Fitting a nanobody to a transposase zinc finger

A tyrosine near the start of the target's chain offered a broad ring for a binder to lean on, with hydrophobic neighbours around it and an arginine farther along the site. The target was the zinc finger of an IS204/IS1001/IS1096/IS1165 transposase from Paracoccaceae. Every structure and binding change described here was computed rather than measured.

The target sequence: MPYTKVILGPRYQVRLEDMAATDCVFARCLACDRTWRIATHRLHDRYPAYERLLDITREMKCPCGAVGEQFVWHVLRASISVR

The starting nanobody: QVQLQESGGGLVQAGGSLRLSCAASAALSDIVVMGWYRQAPGKERAAAAAALWDGRTVAADSVKGRFTISRDNAKNTVYLQMNSLKPEDTAVYYCAAFVFTNILREYWGQGTQVTVSS

A model of the two together, with the target as the first chain:
Amino acid sequence: MPYTKVILGPRYQVRLEDMAATDCVFARCLACDRTWRIATHRLHDRYPAYERLLDITREMKCPCGAVGEQFVWHVLRASISVR
Amino acid sequence: QVQLQESGGGLVQAGGSLRLSCAASAALSDIVVMGWYRQAPGKERAAAAAALWDGRTVAADSVKGRFTISRDNAKNTVYLQMNSLKPEDTAVYYCAAFVFTNILREYWGQGTQVTVSS
């Protein structure tokens, strides 16, 4: 597969600056499995590049009632080189 | 459930060109990534190229400069233009997609044979 799904759970301290330009980013609620596509440019507009994805999740709420720590990040990342 | 329909494979002489198509039953805006693998006889499947819904593309070094991905949003179709074909490009080409509506799912086409004769 030219793209691979990577799951970034609460224990990973990935920062916005660590995300590749070709990444596709989603947040998933562990309580109800709802998933949202996140526009990465909007994250960069709102948060500094050093901000951890874990810390960003604190502001997230799911319609099912779940809050920040019950979210994980799914990232689709290219498995082939771009030149 | 998303259906992927490949077409455009066939026999071509070395140095020739071929255009593969992959039509999706879902709108392209729901298709986050669509790409092609290829598998030659006796070899492992290899990633060839992929296109994102917003126009970004990636391609393997072995095909870069020769293969180009493009989209027709009106037809929900992504094209692989293959130029300067070589016998080593002979393979079954599979279309695959990550599709997101309310969950993220992976779908595969049936494959289409490309044969490049010397």
């Amino acid at each position: 597969m030219p793209y691979t799904k990577v799951i970034l759970g609460p224990r990973y301290q990935v920062r916005l600056e660590d995300m590749a330009a070709t990444d596709c980013v989603f947040a998933r609620c562990l309580a109800c499995d709802r998933t949202w596509r996140i526009a990465t440019h909007r994250l960069h507009d709102r948060y500094p590049a050093y901000e951890r994805l874990l810390d960003i999740t604190r502001e997230m709420k799911c319609p099912c009632g779940a809050v920040g720590e019950q979210f994980v990040w799914h990232v689709l990342r290219a498995s082939i080189s771009v030149r | 459930q998303v259906q992927l329909q490949e077409s455009g494979g066939g026999l071509v002489q070395a140095g020739g060109s071929l255009r593969l198509s992959c039509a999706a039953s879902a709108a392209l805006s729901d298709i986050v990534v669509m790409g092609w693998y290829r598998q030659a006889p006796g070899k492992e499947r290899a990633a060839a190229a992929a296109a994102l819904w917003d126009g970004r593309t990636v391609a393997a070094d072995s095909v870069k400069g020769r293969f180009t991905i493009s989209r027709d949003n009106a037809k929900n179709t992504v094209y692989l233009q293959m130029n300067s074909l070589k016998p080593e490009d002979t393979a079954v080409y599979y279309c695959a997609a990550f599709v997101f509506t309310n969950i993220l799912r992976e779908y595969w086409g049936q494959g289409t044979q490309v044969t490049v004769s010397s």

Residues are numbered sequentially along each chain, without an antibody scheme. Initially, that tyrosine, target Y3, met the binder's V33 in CDR1, A50, L52 and V58 in CDR2, and F98 in CDR3. Each candidate was made from the best design so far, called the reference, and compared with it. Mutations carried forward only when their candidate became the reference.

D30->T in CDR1 with R56->K in CDR2 appeared detrimental to predicted binding. D30 had only grazed target R37, whereas R56 had rested on target T22 and hydrogen-bonded to the backbone of A21. Lysine may have been unable to reproduce that bond, but the candidate had no reliable pose, and neither mutation was tested alone.

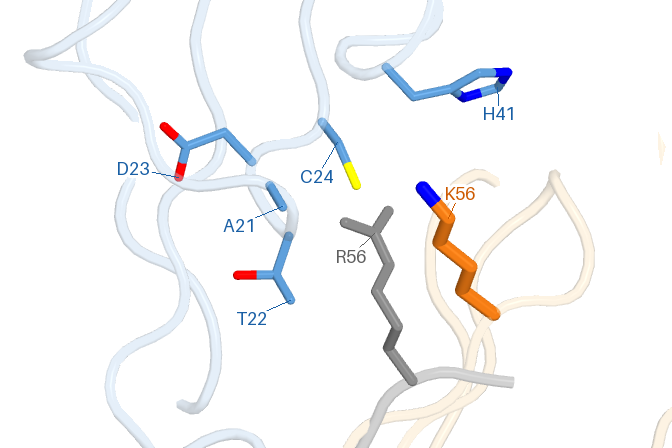
R56->K near target A21, T22 and D23, with the old side chain gray, the new one orange and target residues blue. In every panel, a dashed line is a polar contact in that particular model; the discussion ignores those that don't recur across predictions.

For modelled binding to the target, W53->D with V58->L, both in CDR2, was beneficial. Tryptophan had lain against target R37, and aspartate formed a salt bridge with it, a plausible source of the gain. L58 kept target Y3 and T22 but let go of A78, I80 and V82, while binder Y37 lost its hydrogen bond to the target's M1 backbone. This pair entered the reference.

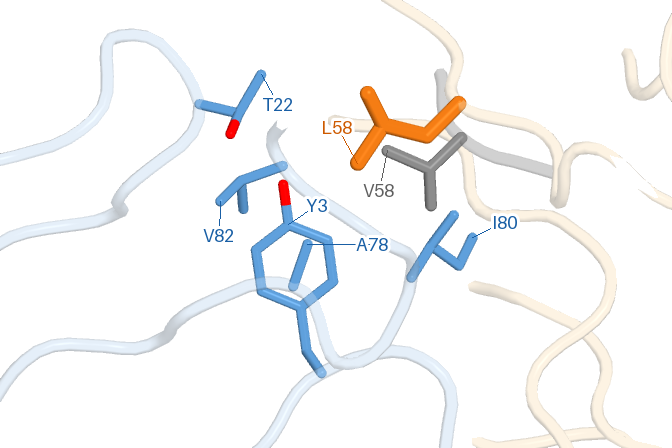
V58->L among target Y3, T22, A78, I80 and V82.

D53->W with F98->I in CDR3 made predicted binding much weaker. The pair removed both the salt bridge and the ring that had covered target M1, Y3 and L76. Either loss could have mattered, and the resulting complex was too uncertain to interpret.

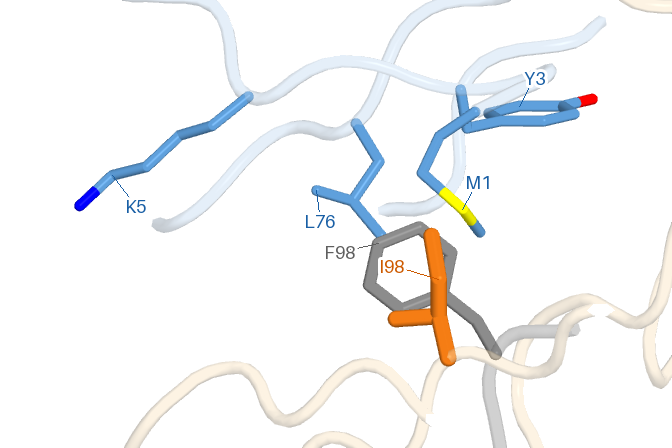
F98->I beside target M1, Y3, K5 and L76.

Basically, G35->N in CDR1 with F98->L and E106->R in CDR3 pushed computed binding far downward. Binder G35 had brushed target P2, while F98 and E106 had both touched target M1. All three mutations therefore altered the surface facing the target's N-terminus, though no dependable pose showed how.

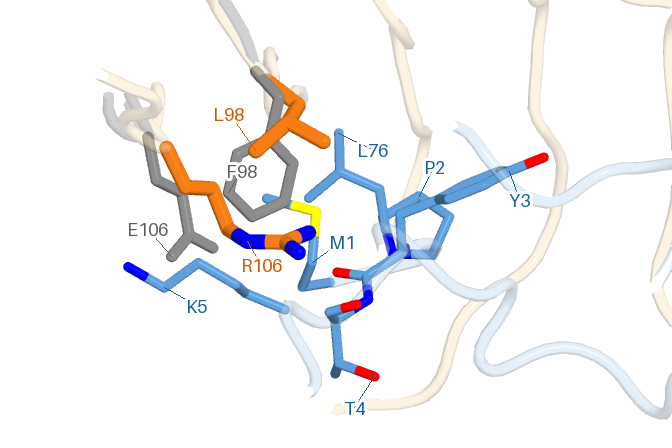
F98->L and E106->R laid onto the earlier pose, near target M1, P2, Y3 and L76.

The V33->I mutation in CDR1 compromised predicted affinity for the target. Isoleucine kept target Y3 and reached C24 and L76, and binder Y37 regained its hydrogen bond. However, binder V32 lost target L76, perhaps displaced by its larger neighbour. Added contacts did not guarantee a better fit.

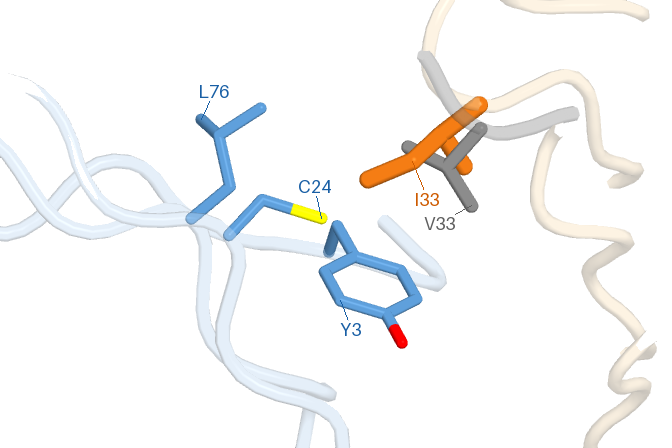
V33->I against target Y3, C24 and L76.

V33->I combined with R56->G and the CDR3 mutation N102->V appeared severely detrimental to modelled binding. N102 had scarcely met target T35, but glycine removed the side chain that bonded to target A21. That loss was a reasonable suspect, although the nanobody could not be placed with confidence.

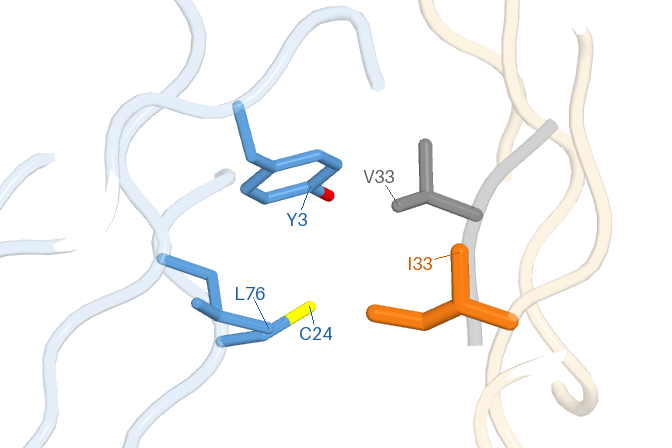
V33->I in this combination, beside target Y3, C24 and L76.

For predicted binding, L52->V in CDR2 was harmful. Both leucine and the shorter valine sat against target Y3, and binder V33 gained contact with target M1. These contacts did not explain the decline.

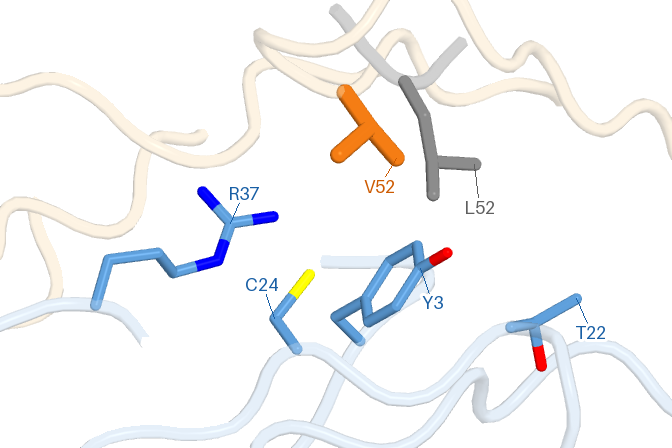
L52->V near target Y3, T22, C24 and R37.

V33->I with F100->L and I103->G in CDR3 made computed binding stronger. I33 again extended to target C24 and L76, this time without V32 losing its hold. L100 retained phenylalanine's partners, target F26 and T35, and G103 skimmed T35 where isoleucine had made no lasting contact. Since V33->I alone had hurt, the slimmer CDR3 probably supplied or enabled the gain. All three mutations joined the reference.

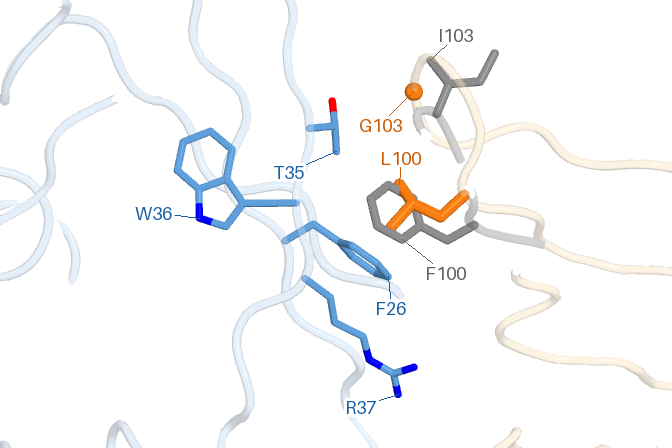
F100->L and I103->G beside target F26, T35, W36 and R37.

Together, D53->W, F98->H and L100->F pushed predicted binding sharply downward. They removed the salt bridge to target R37, put a more polar ring where F98 had spanned target M1, Y3, T4, K5 and L76, and restored bulk beside target F26. No trustworthy pose emerged to separate these effects.

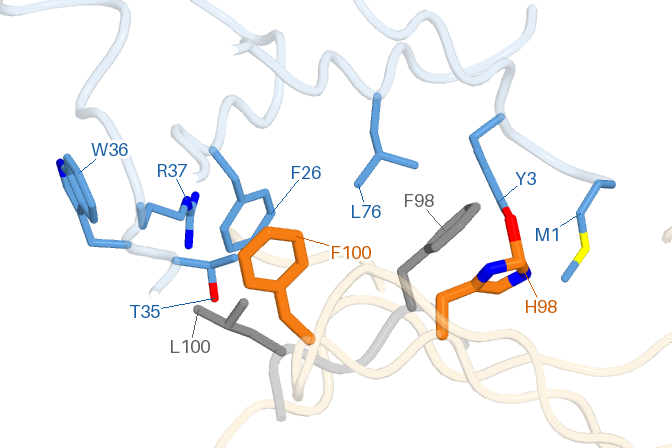
F98->H and L100->F near target M1, Y3, F26, T35 and L76.

The L100->F mutation alone badly compromised expected affinity. Leucine had nestled against target F26 and T35, while the phenylalanine version found no convincing placement. This isolated a preference for leucine in this background, perhaps because the rigid ring fitted poorly alongside the other changes.

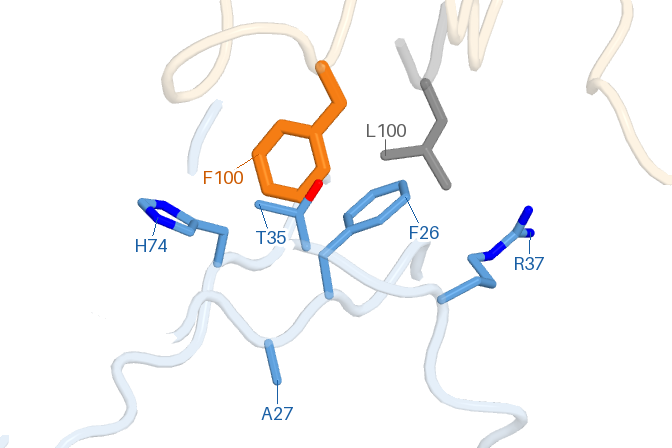
L100->F near target F26, T35 and R37.

L58->W in CDR2 with L104->S in CDR3 appeared strongly detrimental to computed binding. L58 had contacted target Y3 and T22, and L104 had covered target K5, F26 and L76. Tryptophan may have crowded one patch while serine left the other bare, but the new geometry was unresolved.

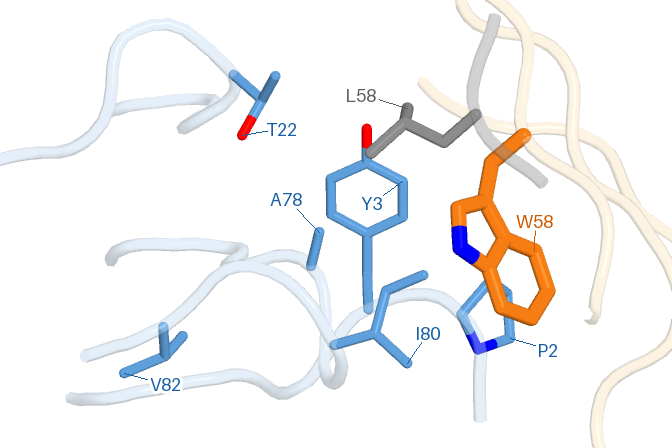
L58->W among target P2, Y3, T22, A78, I80 and V82.

For modelled binding, L52->I with F98->Y was harmful. I52 kept target Y3 but lost C24. Y98 held target Y3 and L76 while giving up M1, T4 and K5, suggesting that its hydroxyl was hard to accommodate. Binder L104 also lost target K5, although L100 picked up target W36.

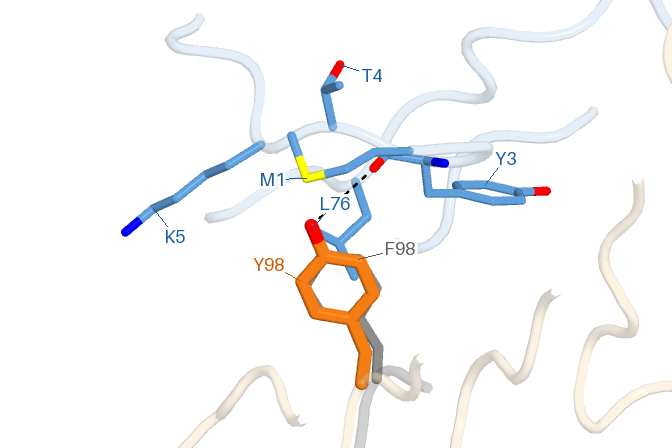
F98->Y beside target M1, Y3, T4, K5 and L76.

I33->Y, G35->M and L104->V made predicted binding far weaker. The CDR1 mutations added bulk where I33 had met target Y3, C24 and L76 and G35 had grazed P2, while valine shortened the side chain facing target F26. Crowding and lost reach were both possible, with no firm pose to distinguish them.

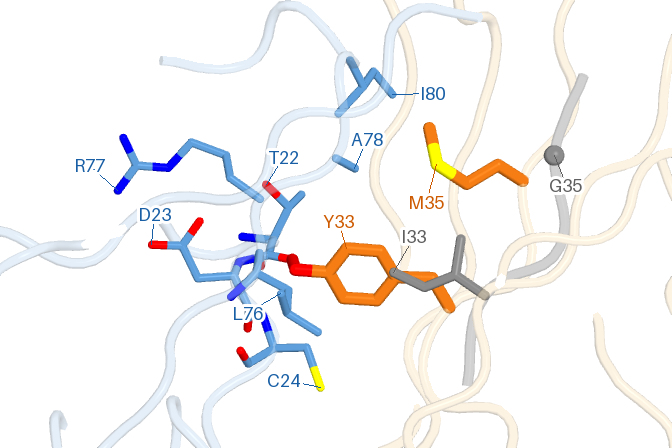
I33->Y and G35->M with target T22, C24, L76 and A78.

Basically, L52->V, tried on the updated reference, pushed computed binding upward. Valine kept target Y3 and released C24. Binder R56 gained packing and a backbone hydrogen bond at target T22, despite approaching the like-charged target R37. That adjustment had not appeared when the same mutation hurt earlier, so the surrounding sequence probably decided its value. V52 entered the reference.

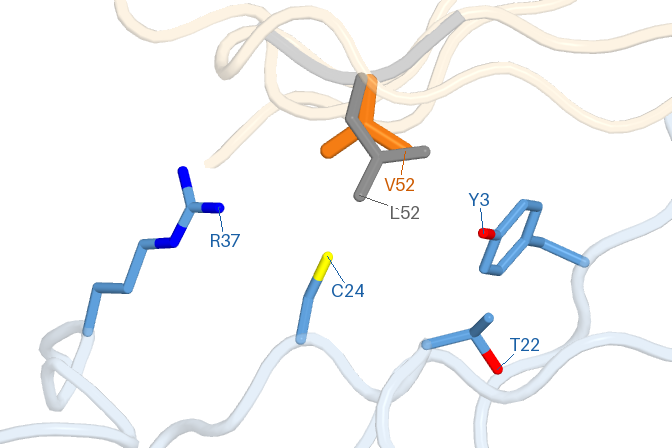
L52->V on this background, near target Y3, T22, C24 and R37.

The L28->S mutation in CDR1 boosted predicted affinity for the target. Neither the greasy leucine nor the small, polar serine touched the target consistently, so the contacts offered no explanation. This candidate became the reference.

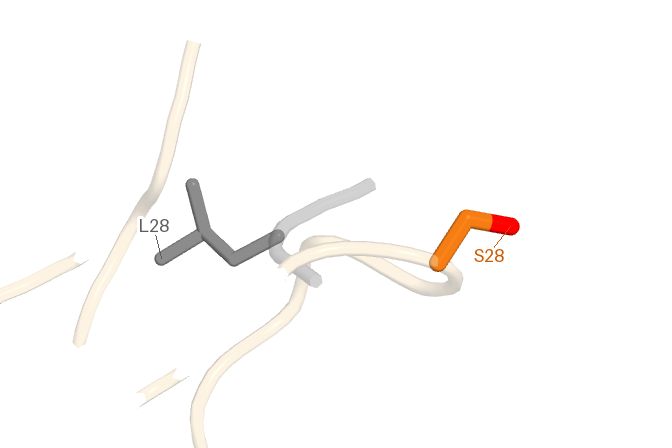
L28->S with the old binder laid onto the new pose and no target residue close enough to draw.

L58->V with A97->L and F98->V in CDR3 appeared highly detrimental to modelled binding. By now L58 reached target P2, Y3, A78, I80 and V82, whereas V58 met only Y3 and T22. L97 lost alanine's faint touch on target M1, and V98 retained only target L76. Thinner hydrophobic coverage was the likely cost.

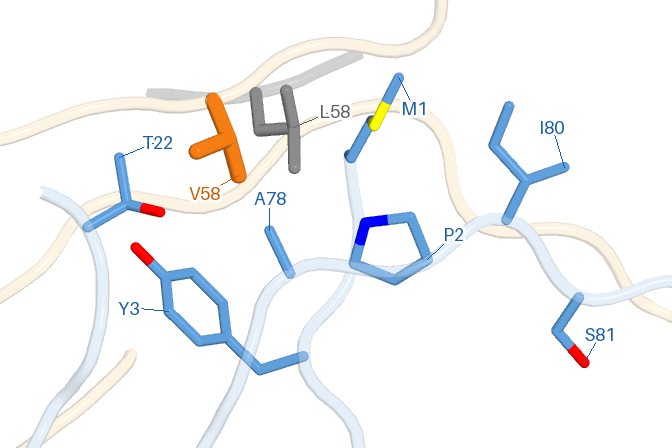
L58->V near target P2, Y3, T22, A78 and I80.

For predicted binding, G35->D was very harmful. Glycine had lightly touched target M1. Aspartate instead pressed on target P2, as did binder Y37, while binder I33 and A50 lost M1 and V32 lost target L76. A charged side chain here seemed to dislodge the target's N-terminus from the space that glycine left open.

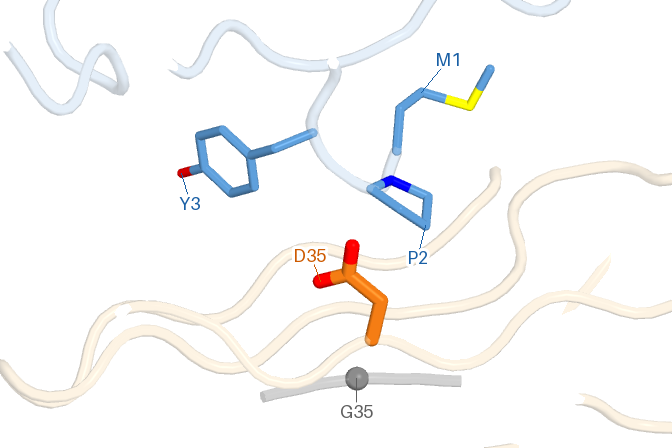
G35->D beside target M1, P2 and Y3.

F98->S made computed binding much weaker. Phenylalanine had lain across target M1, Y3, T4 and L76, but serine hardly reached L76. Binder I33 and A50 again lost target M1, and V32 lost L76. New contacts from binder Y37 to target P2 and from E106 to M1 did not compensate, suggesting that the ring helped seat the whole patch.

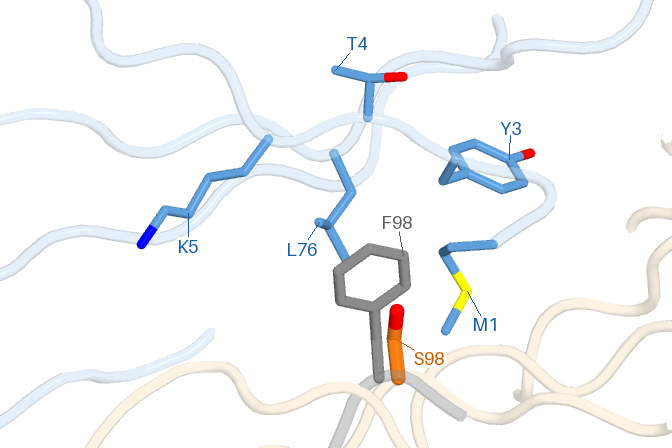
F98->S beside target M1, Y3, T4, K5 and L76.

The best design overall carried L28->S, V33->I, L52->V, W53->D, V58->L, F100->L and I103->G. Its predicted binding was far better than the starting nanobody's, and its interface was modelled with confidence.

The final sequence: QVQLQESGGGLVQAGGSLRLSCAASAASSDIVIMGWYRQAPGKERAAAAAAVDDGRTLAADSVKGRFTISRDNAKNTVYLQMNSLKPEDTAVYYCAAFVLTNGLREYWGQGTQVTVSS

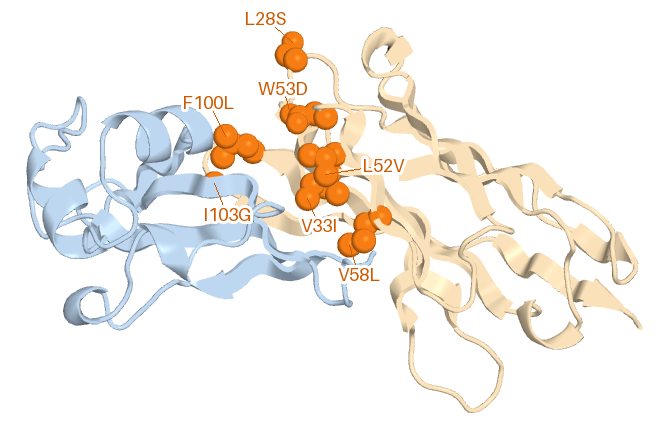
The whole final complex, with the target pale blue, the binder pale orange and side chains that differ from the start as orange spheres.

The predictions favored a closely fitted hydrophobic surface over target M1, Y3, F26 and L76. On the binder, that meant phenylalanine at 98, leucine at 100 and room left by glycine at 35, each supported by a single mutation. Aliphatic V32, I33, V52, L58 and L104 completed the surface, although I33 and V52 suited only some backgrounds, V32 was never varied, and the two leucines were changed only in combinations. At the polar edge, the favored design paired binder D53 with target R37 and binder R56 with the backbone of target A21 and T22, neither tested in isolation.

The predictions argued against replacing binder F98, filling position 35 or returning a ring to position 100, and more tentatively against shortening R56 or L104. They favored a binder that left space for the target's N-terminus, laid a nonpolar ring against its tyrosine and offered its arginine an opposite charge.